Student: The target is the bacterial large ribosomal subunit protein uL22. Its sequence is: MESRAISRYNRVSARKARLVADVVRGLPVEQAVHALELMPKKAAPIIQKTILAAVANARQKDEAMGMSEADFVISEIIVEEGPTQKRIRARAQGRAFRIRKRTSHIKVTVAAGVETDNAAAGE

The starting binder is an antibody Fv: VH: EVQLVESGGGLVQPGGSLRLSCAASGFTFSSAWMSWVRQAPGKGLEWVSLIFRGGITLYADSVKGRFIISRDNSKNTLYLQMNSLRAEDTAVYYCARLSGSVDFDVWGQGTTVTVSS VL: DIQLTQSPSFLSASVGDRVTITCRASQGISSYLAWYQQKPGKAPKLLIYGASRLQSGVPSRFSGSGSGTEFKLTISSLQPEDFATYYCQQTIFSLPFTFGQGTRLEIK

Where is the site?

Tutor: It spans helical stretches and loops from Leu19 to Lys41, plus the tail from Thr116 onward. Numbering is sequential along each chain; binder residues carry VH or VL, and unmarked residues are the target's. All structures and binding outcomes here are computed, not measured. Each step tests a substitution against the baseline, the best design so far.

Student: VH Val102 in CDR-H3 only grazes Gln31. Does V102I make a better binder?

Tutor: No, they are predicted to be on par, so the baseline stays. The isoleucine reaches Leu27, but that extra nonpolar contact apparently adds little.

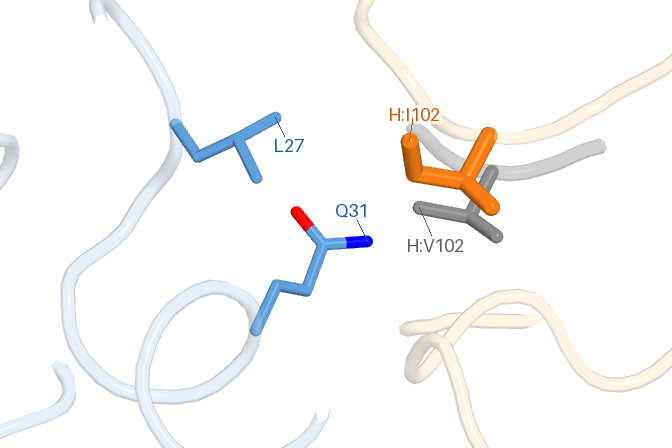
VH V102I near Leu27 and Gln31, with the old side chain gray, the new one orange and target residues blue. In every panel, a dashed line is a polar contact in that particular model; the discussion ignores those that don't recur across predictions.

Student: VL Ser30 in CDR-L1 brushes Glu30. How does S30W rank against the baseline?

Tutor: The baseline is predicted to bind far more strongly. The variant has no reliable pose, so crowding by the large indole is only a guess.

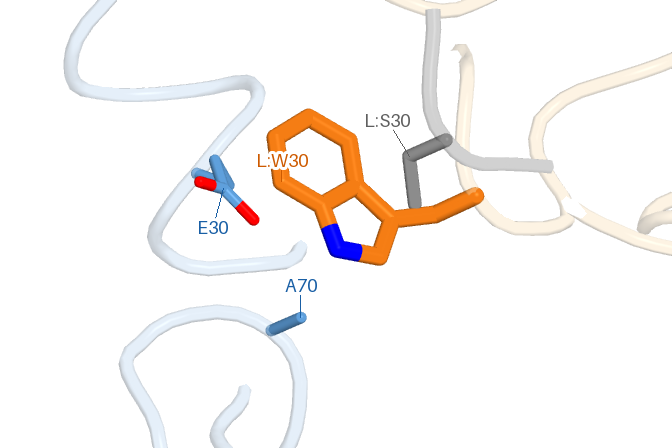
VL S30W with the target's Glu30 and Ala70.

Student: VH Gly100 in CDR-H3 forms a backbone-to-backbone hydrogen bond with Ala119. Is G100I a stronger binder?

Tutor: Yes, it is predicted to be stronger, and it becomes the baseline. The isoleucine keeps that bond and packs against Gly26 and Ala119, probably filling space that glycine leaves empty.

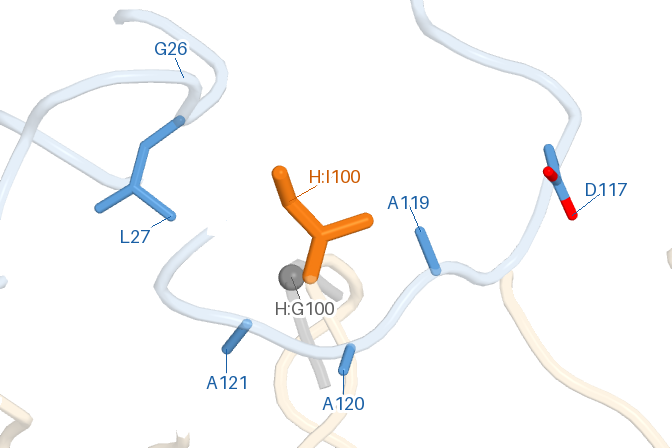
VH G100I among Gly26, Leu27, Ala119 and Ala121.

Student: Back at VL Ser30, with its light touch on Glu30, does S30Y compromise recognition?

Tutor: Yes, predicted recognition suffers. The tyrosine rests against Glu30, while VL Phe93 loses Leu27. Both aromatics do worse than serine, suggesting that this position tolerates bulk poorly.

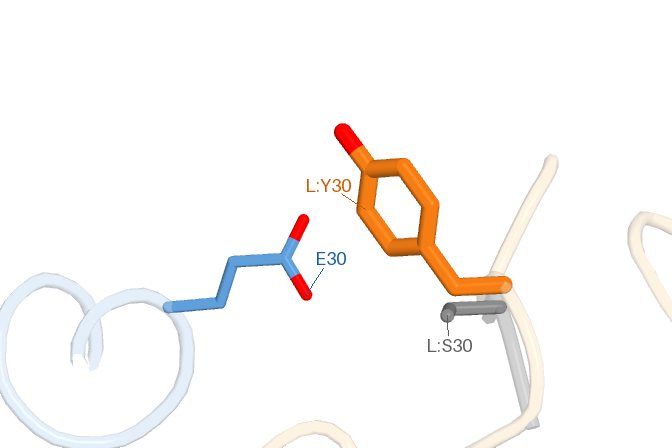
VL S30Y beside the target's Glu30.

Student: VH Trp33 in CDR-H1 lies against Val23, Leu27, Ala121 and Gly122. Is it correct that W33I outperforms the baseline?

Tutor: No, predicted performance is on par, and tryptophan stays. Isoleucine retains only Ala121, though contacts gained elsewhere, including VH Val102 with Gln31, may compensate.

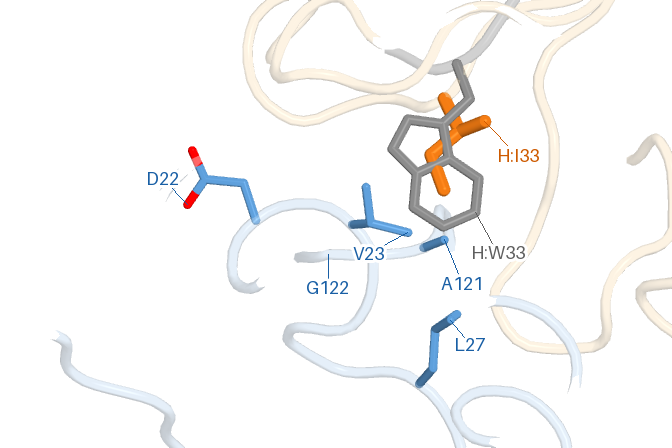
VH W33I with Val23, Leu27, Ala121 and Gly122.

Student: VH Leu98 in CDR-H3 hydrogen-bonds to Ala121, backbone to backbone. Is the L98F version a better binder?

Tutor: No, the predictions put them level, so leucine stays. Phenylalanine makes no lasting contact and the pose shifts. VH Arg53 gains hydrogen bonds to the Val23 and Arg25 backbone, perhaps offsetting lost contacts with the tail.

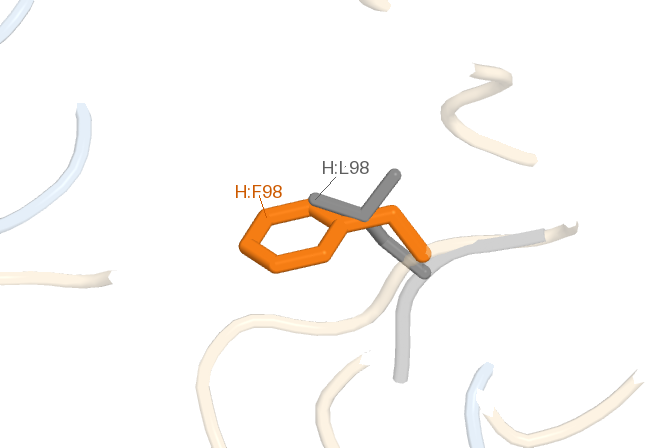
VH L98F, with the old binder laid onto the new pose and no target residue close enough to draw.

Student: VH Trp33 still covers Val23, Leu27, Ala121 and Gly122. Which binds more strongly, W33A or the baseline?

Tutor: Neither; they look equivalent in the predictions, and the baseline holds. Alanine has no steady hold on the target. With isoleucine also tolerated, the large ring seems dispensable despite its broad contact.

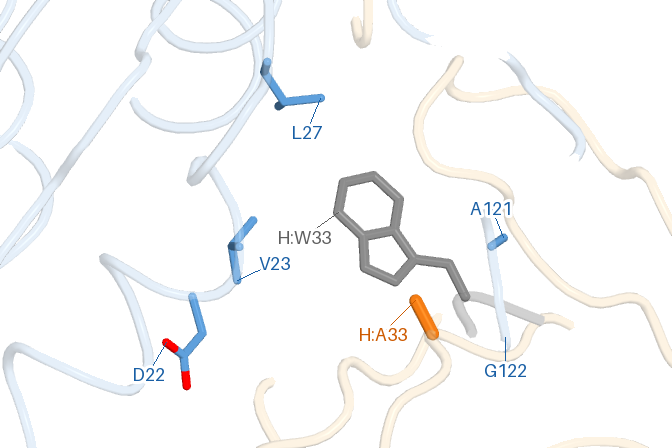
VH W33A with Val23, Leu27, Ala121 and Gly122.

Student: VL Tyr32 in CDR-L1 hydrogen-bonds to Glu30 and packs against it and Gln31. Is Y32L stronger?

Tutor: Yes, predicted binding is stronger, and this is the new baseline. Leucine gives up the hydrogen bond but touches Glu30, Gln31 and His34, while VH Leu58 gains Leu38 and VH Val102 gains Gln31. A more compact nonpolar group may let the helix settle better against both chains.

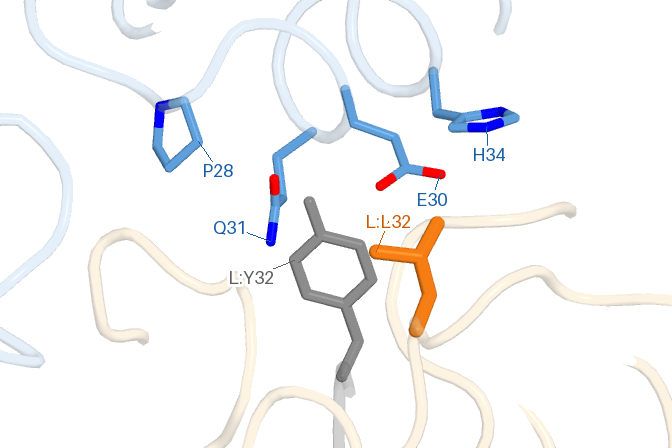
VL Y32L with Pro28, Glu30, Gln31 and His34.

Student: VL Ile92 in CDR-L3 contacts Gln31, His34, Ala35 and Leu38. Does I92H compromise recognition?

Tutor: Yes, it is predicted to. Histidine hydrogen-bonds to His34 but loses the other partners, and VL Phe93 loses its backbone bond to His34. A polar ring seems a poor replacement for aliphatic packing along this helix.

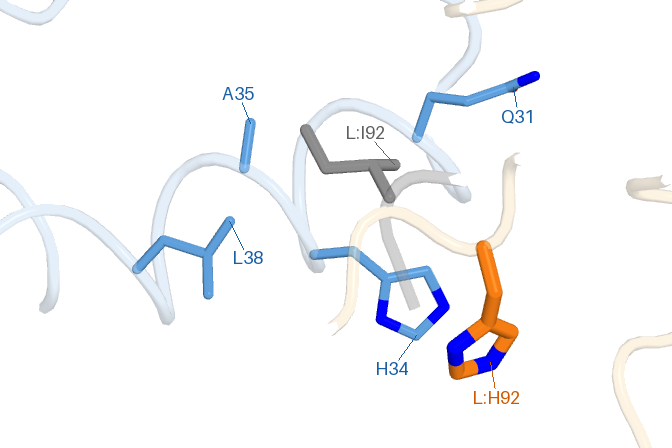
VL I92H with Gln31, His34, Ala35 and Leu38.

Student: VH Phe52 in CDR-H2 sits against Val23 and Met39. Would it be correct to say F52G outperforms the baseline?

Tutor: No, it is predicted to underperform by a wide margin. No dependable pose emerges. Removing the ring probably uncovers this hydrophobic patch, and glycine may also loosen the loop.

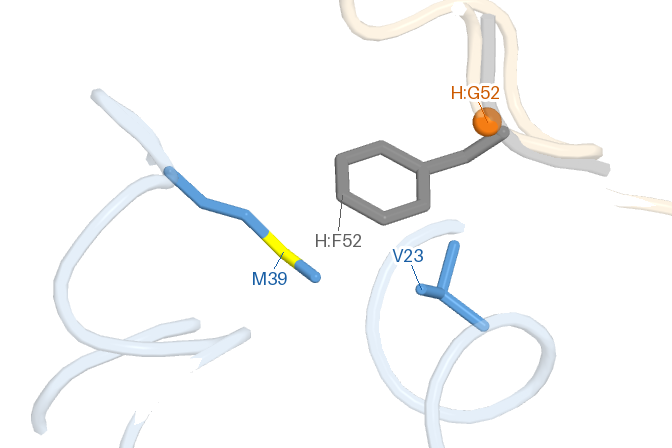
VH F52G with Val23 and Met39.

Student: VH Ser101 in CDR-H3 hydrogen-bonds to Asn118 through both side chain and backbone. Does S101T give a better binder?

Tutor: Yes, it is the better predicted binder and becomes the baseline. Threonine keeps the side-chain bond, but the backbone bond goes, as does the bond from VH Asp103 to Asn118. These contacts don't explain the gain; perhaps the branched side chain steadies the loop.

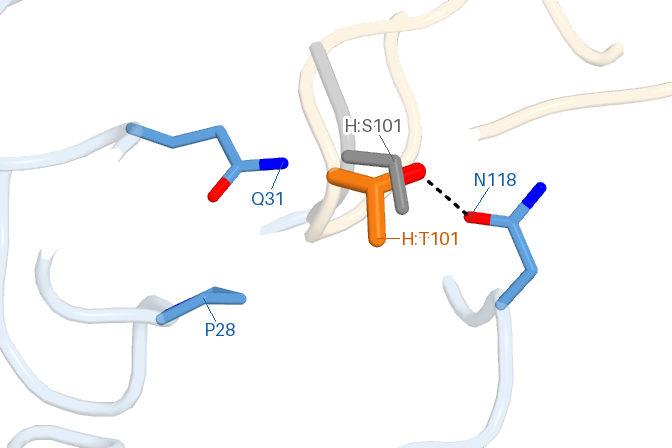
VH S101T with Pro28, Gln31 and Asn118.

Student: VL Ile92 now touches Gln31, His34 and Ala35. How does I92L rank?

Tutor: They look equivalent in predicted strength, so isoleucine stays. Leucine keeps Gln31 and Ala35, though VL Phe93 loses its backbone bond to His34. Aliphatic character seems to matter more here than exact branching.

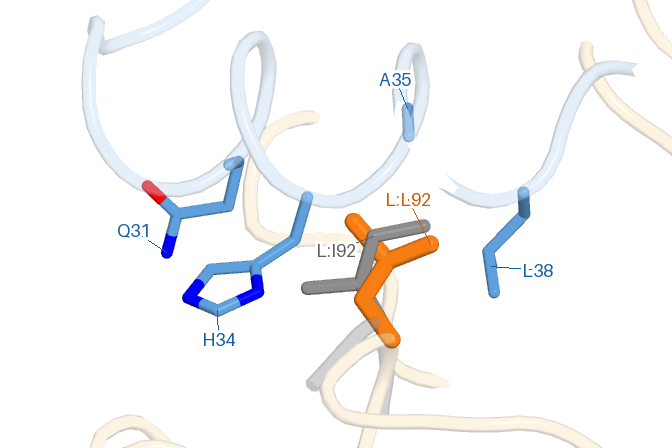
VL I92L with Gln31, His34, Ala35 and Leu38.

Student: VH Ser99 in CDR-H3 hydrogen-bonds to Asn118. Is the S99A variant stronger?

Tutor: No, it is predicted to be weaker. Alanine still touches Asn118 but has no hydroxyl to pair with the amide, which is the likely cost.

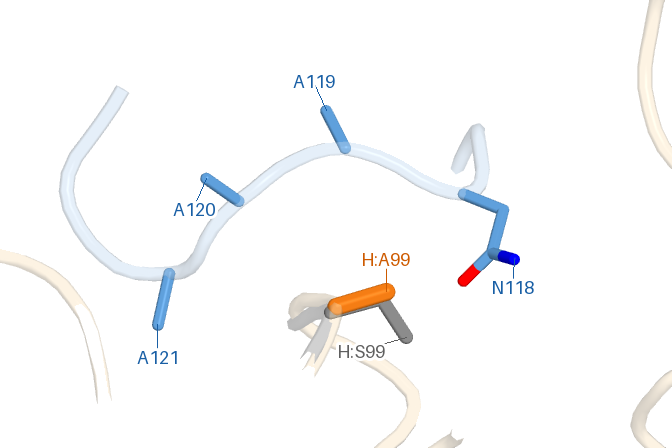
VH S99A with Asn118, Ala119, Ala120 and Ala121.

Student: In this baseline VH Val102 packs against Gln31. Does V102I compromise recognition here?

Tutor: Yes, predicted recognition falls sharply, although the same substitution is neutral in the starting design. Isoleucine still touches Gln31, and VL Phe93 loses its bond to His34, but VL I92L loses that too without penalty. The contacts leave the drop unexplained; the accumulated substitutions may leave less room.

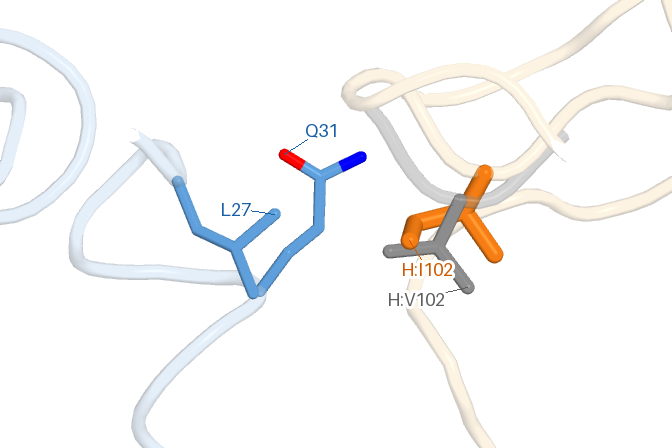
VH V102I with Leu27 and Gln31.

Student: VL Leu32 rests on Glu30 and Gln31. Is it correct that L32T outperforms the baseline?

Tutor: No, it underperforms badly in the predictions. Threonine makes no stable contact, VH Val102 and VL Ile92 both lose Gln31, and VL Ser30 loses a hydrogen bond to Glu30. Threonine is probably too short and polar to support this cluster.

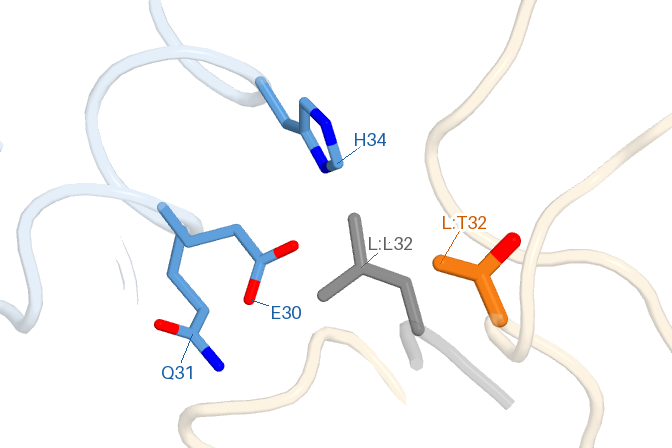
VL L32T with Glu30, Gln31 and His34.

Student: VL Phe93 in CDR-L3 packs against His34 and hydrogen-bonds to it through its own backbone. Is F93Y a better binder?

Tutor: No, they are on par as modelled, and phenylalanine stays. Tyrosine preserves both interactions, and its hydroxyl appears to find no target partner.

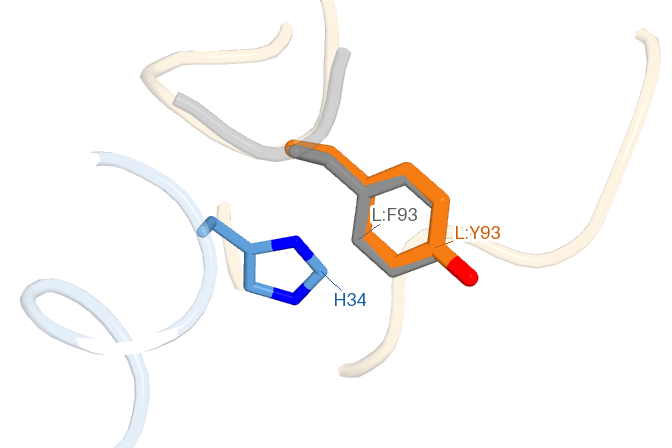
VL F93Y beside His34.

Student: VH Arg53 in CDR-H2 now hydrogen-bonds to the backbone of Asp22, Val23 and Arg25, and packs against Val23. Which binds more strongly, R53Y or the baseline?

Tutor: The baseline, by a large predicted margin. Tyrosine touches and bonds to Asp22 alone, and VL Ile92 loses Gln31 and Ala35. A single hydroxyl probably cannot replace arginine's several donors facing the backbone carbonyls at this helix end.

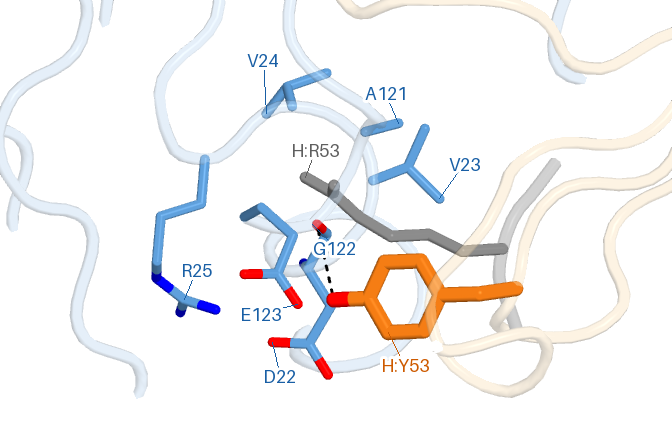
VH R53Y with Asp22, Val23, Val24 and Arg25.

Student: Which design is best overall?

Tutor: The one carrying VH G100I + VH S101T + VL Y32L. It has a confidently modelled interface and is predicted to bind far better than the start. Its sequence is: VH: EVQLVESGGGLVQPGGSLRLSCAASGFTFSSAWMSWVRQAPGKGLEWVSLIFRGGITLYADSVKGRFIISRDNSKNTLYLQMNSLRAEDTAVYYCARLSITVDFDVWGQGTTVTVSS VL: DIQLTQSPSFLSASVGDRVTITCRASQGISSLLAWYQQKPGKAPKLLIYGASRLQSGVPSRFSGSGSGTEFKLTISSLQPEDFATYYCQQTIFSLPFTFGQGTRLEIK

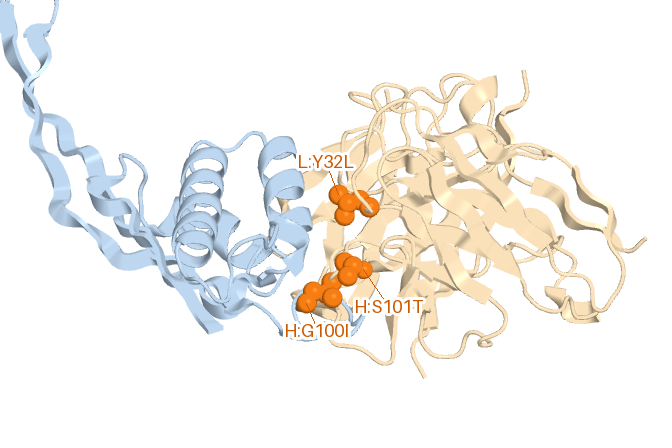
The whole final complex, with the target pale blue, the binder pale orange and side chains that differ from the start as orange spheres.

Student: What does this target want from a binder?

Tutor: Around Val23, the predictions favor a hydrophobic ring at VH 52, reaching Met39, and arginine at VH 53 to bond with the target backbone. In CDR-H3, they favor hydroxyls facing Asn118, serine at VH 99 and threonine at VH 101. Between them, isoleucine at VH 100 packs against Gly26, Leu27 and Ala121 while its backbone pairs with Ala119.

Along the helix from Glu30 to Leu38, they favor medium aliphatic side chains: leucine at VL 32, and isoleucine or leucine at VL 92. Either phenylalanine or tyrosine suits VL 93, against His34. VH 33 and VH 98 tolerate the changes tested without gaining from them.

The predictions argue against aromatics at VL 30, threonine at VL 32, histidine at VL 92, glycine at VH 52, tyrosine at VH 53 and alanine at VH 99. With the three retained substitutions in place, they also favor keeping valine at VH 102 rather than enlarging it to isoleucine.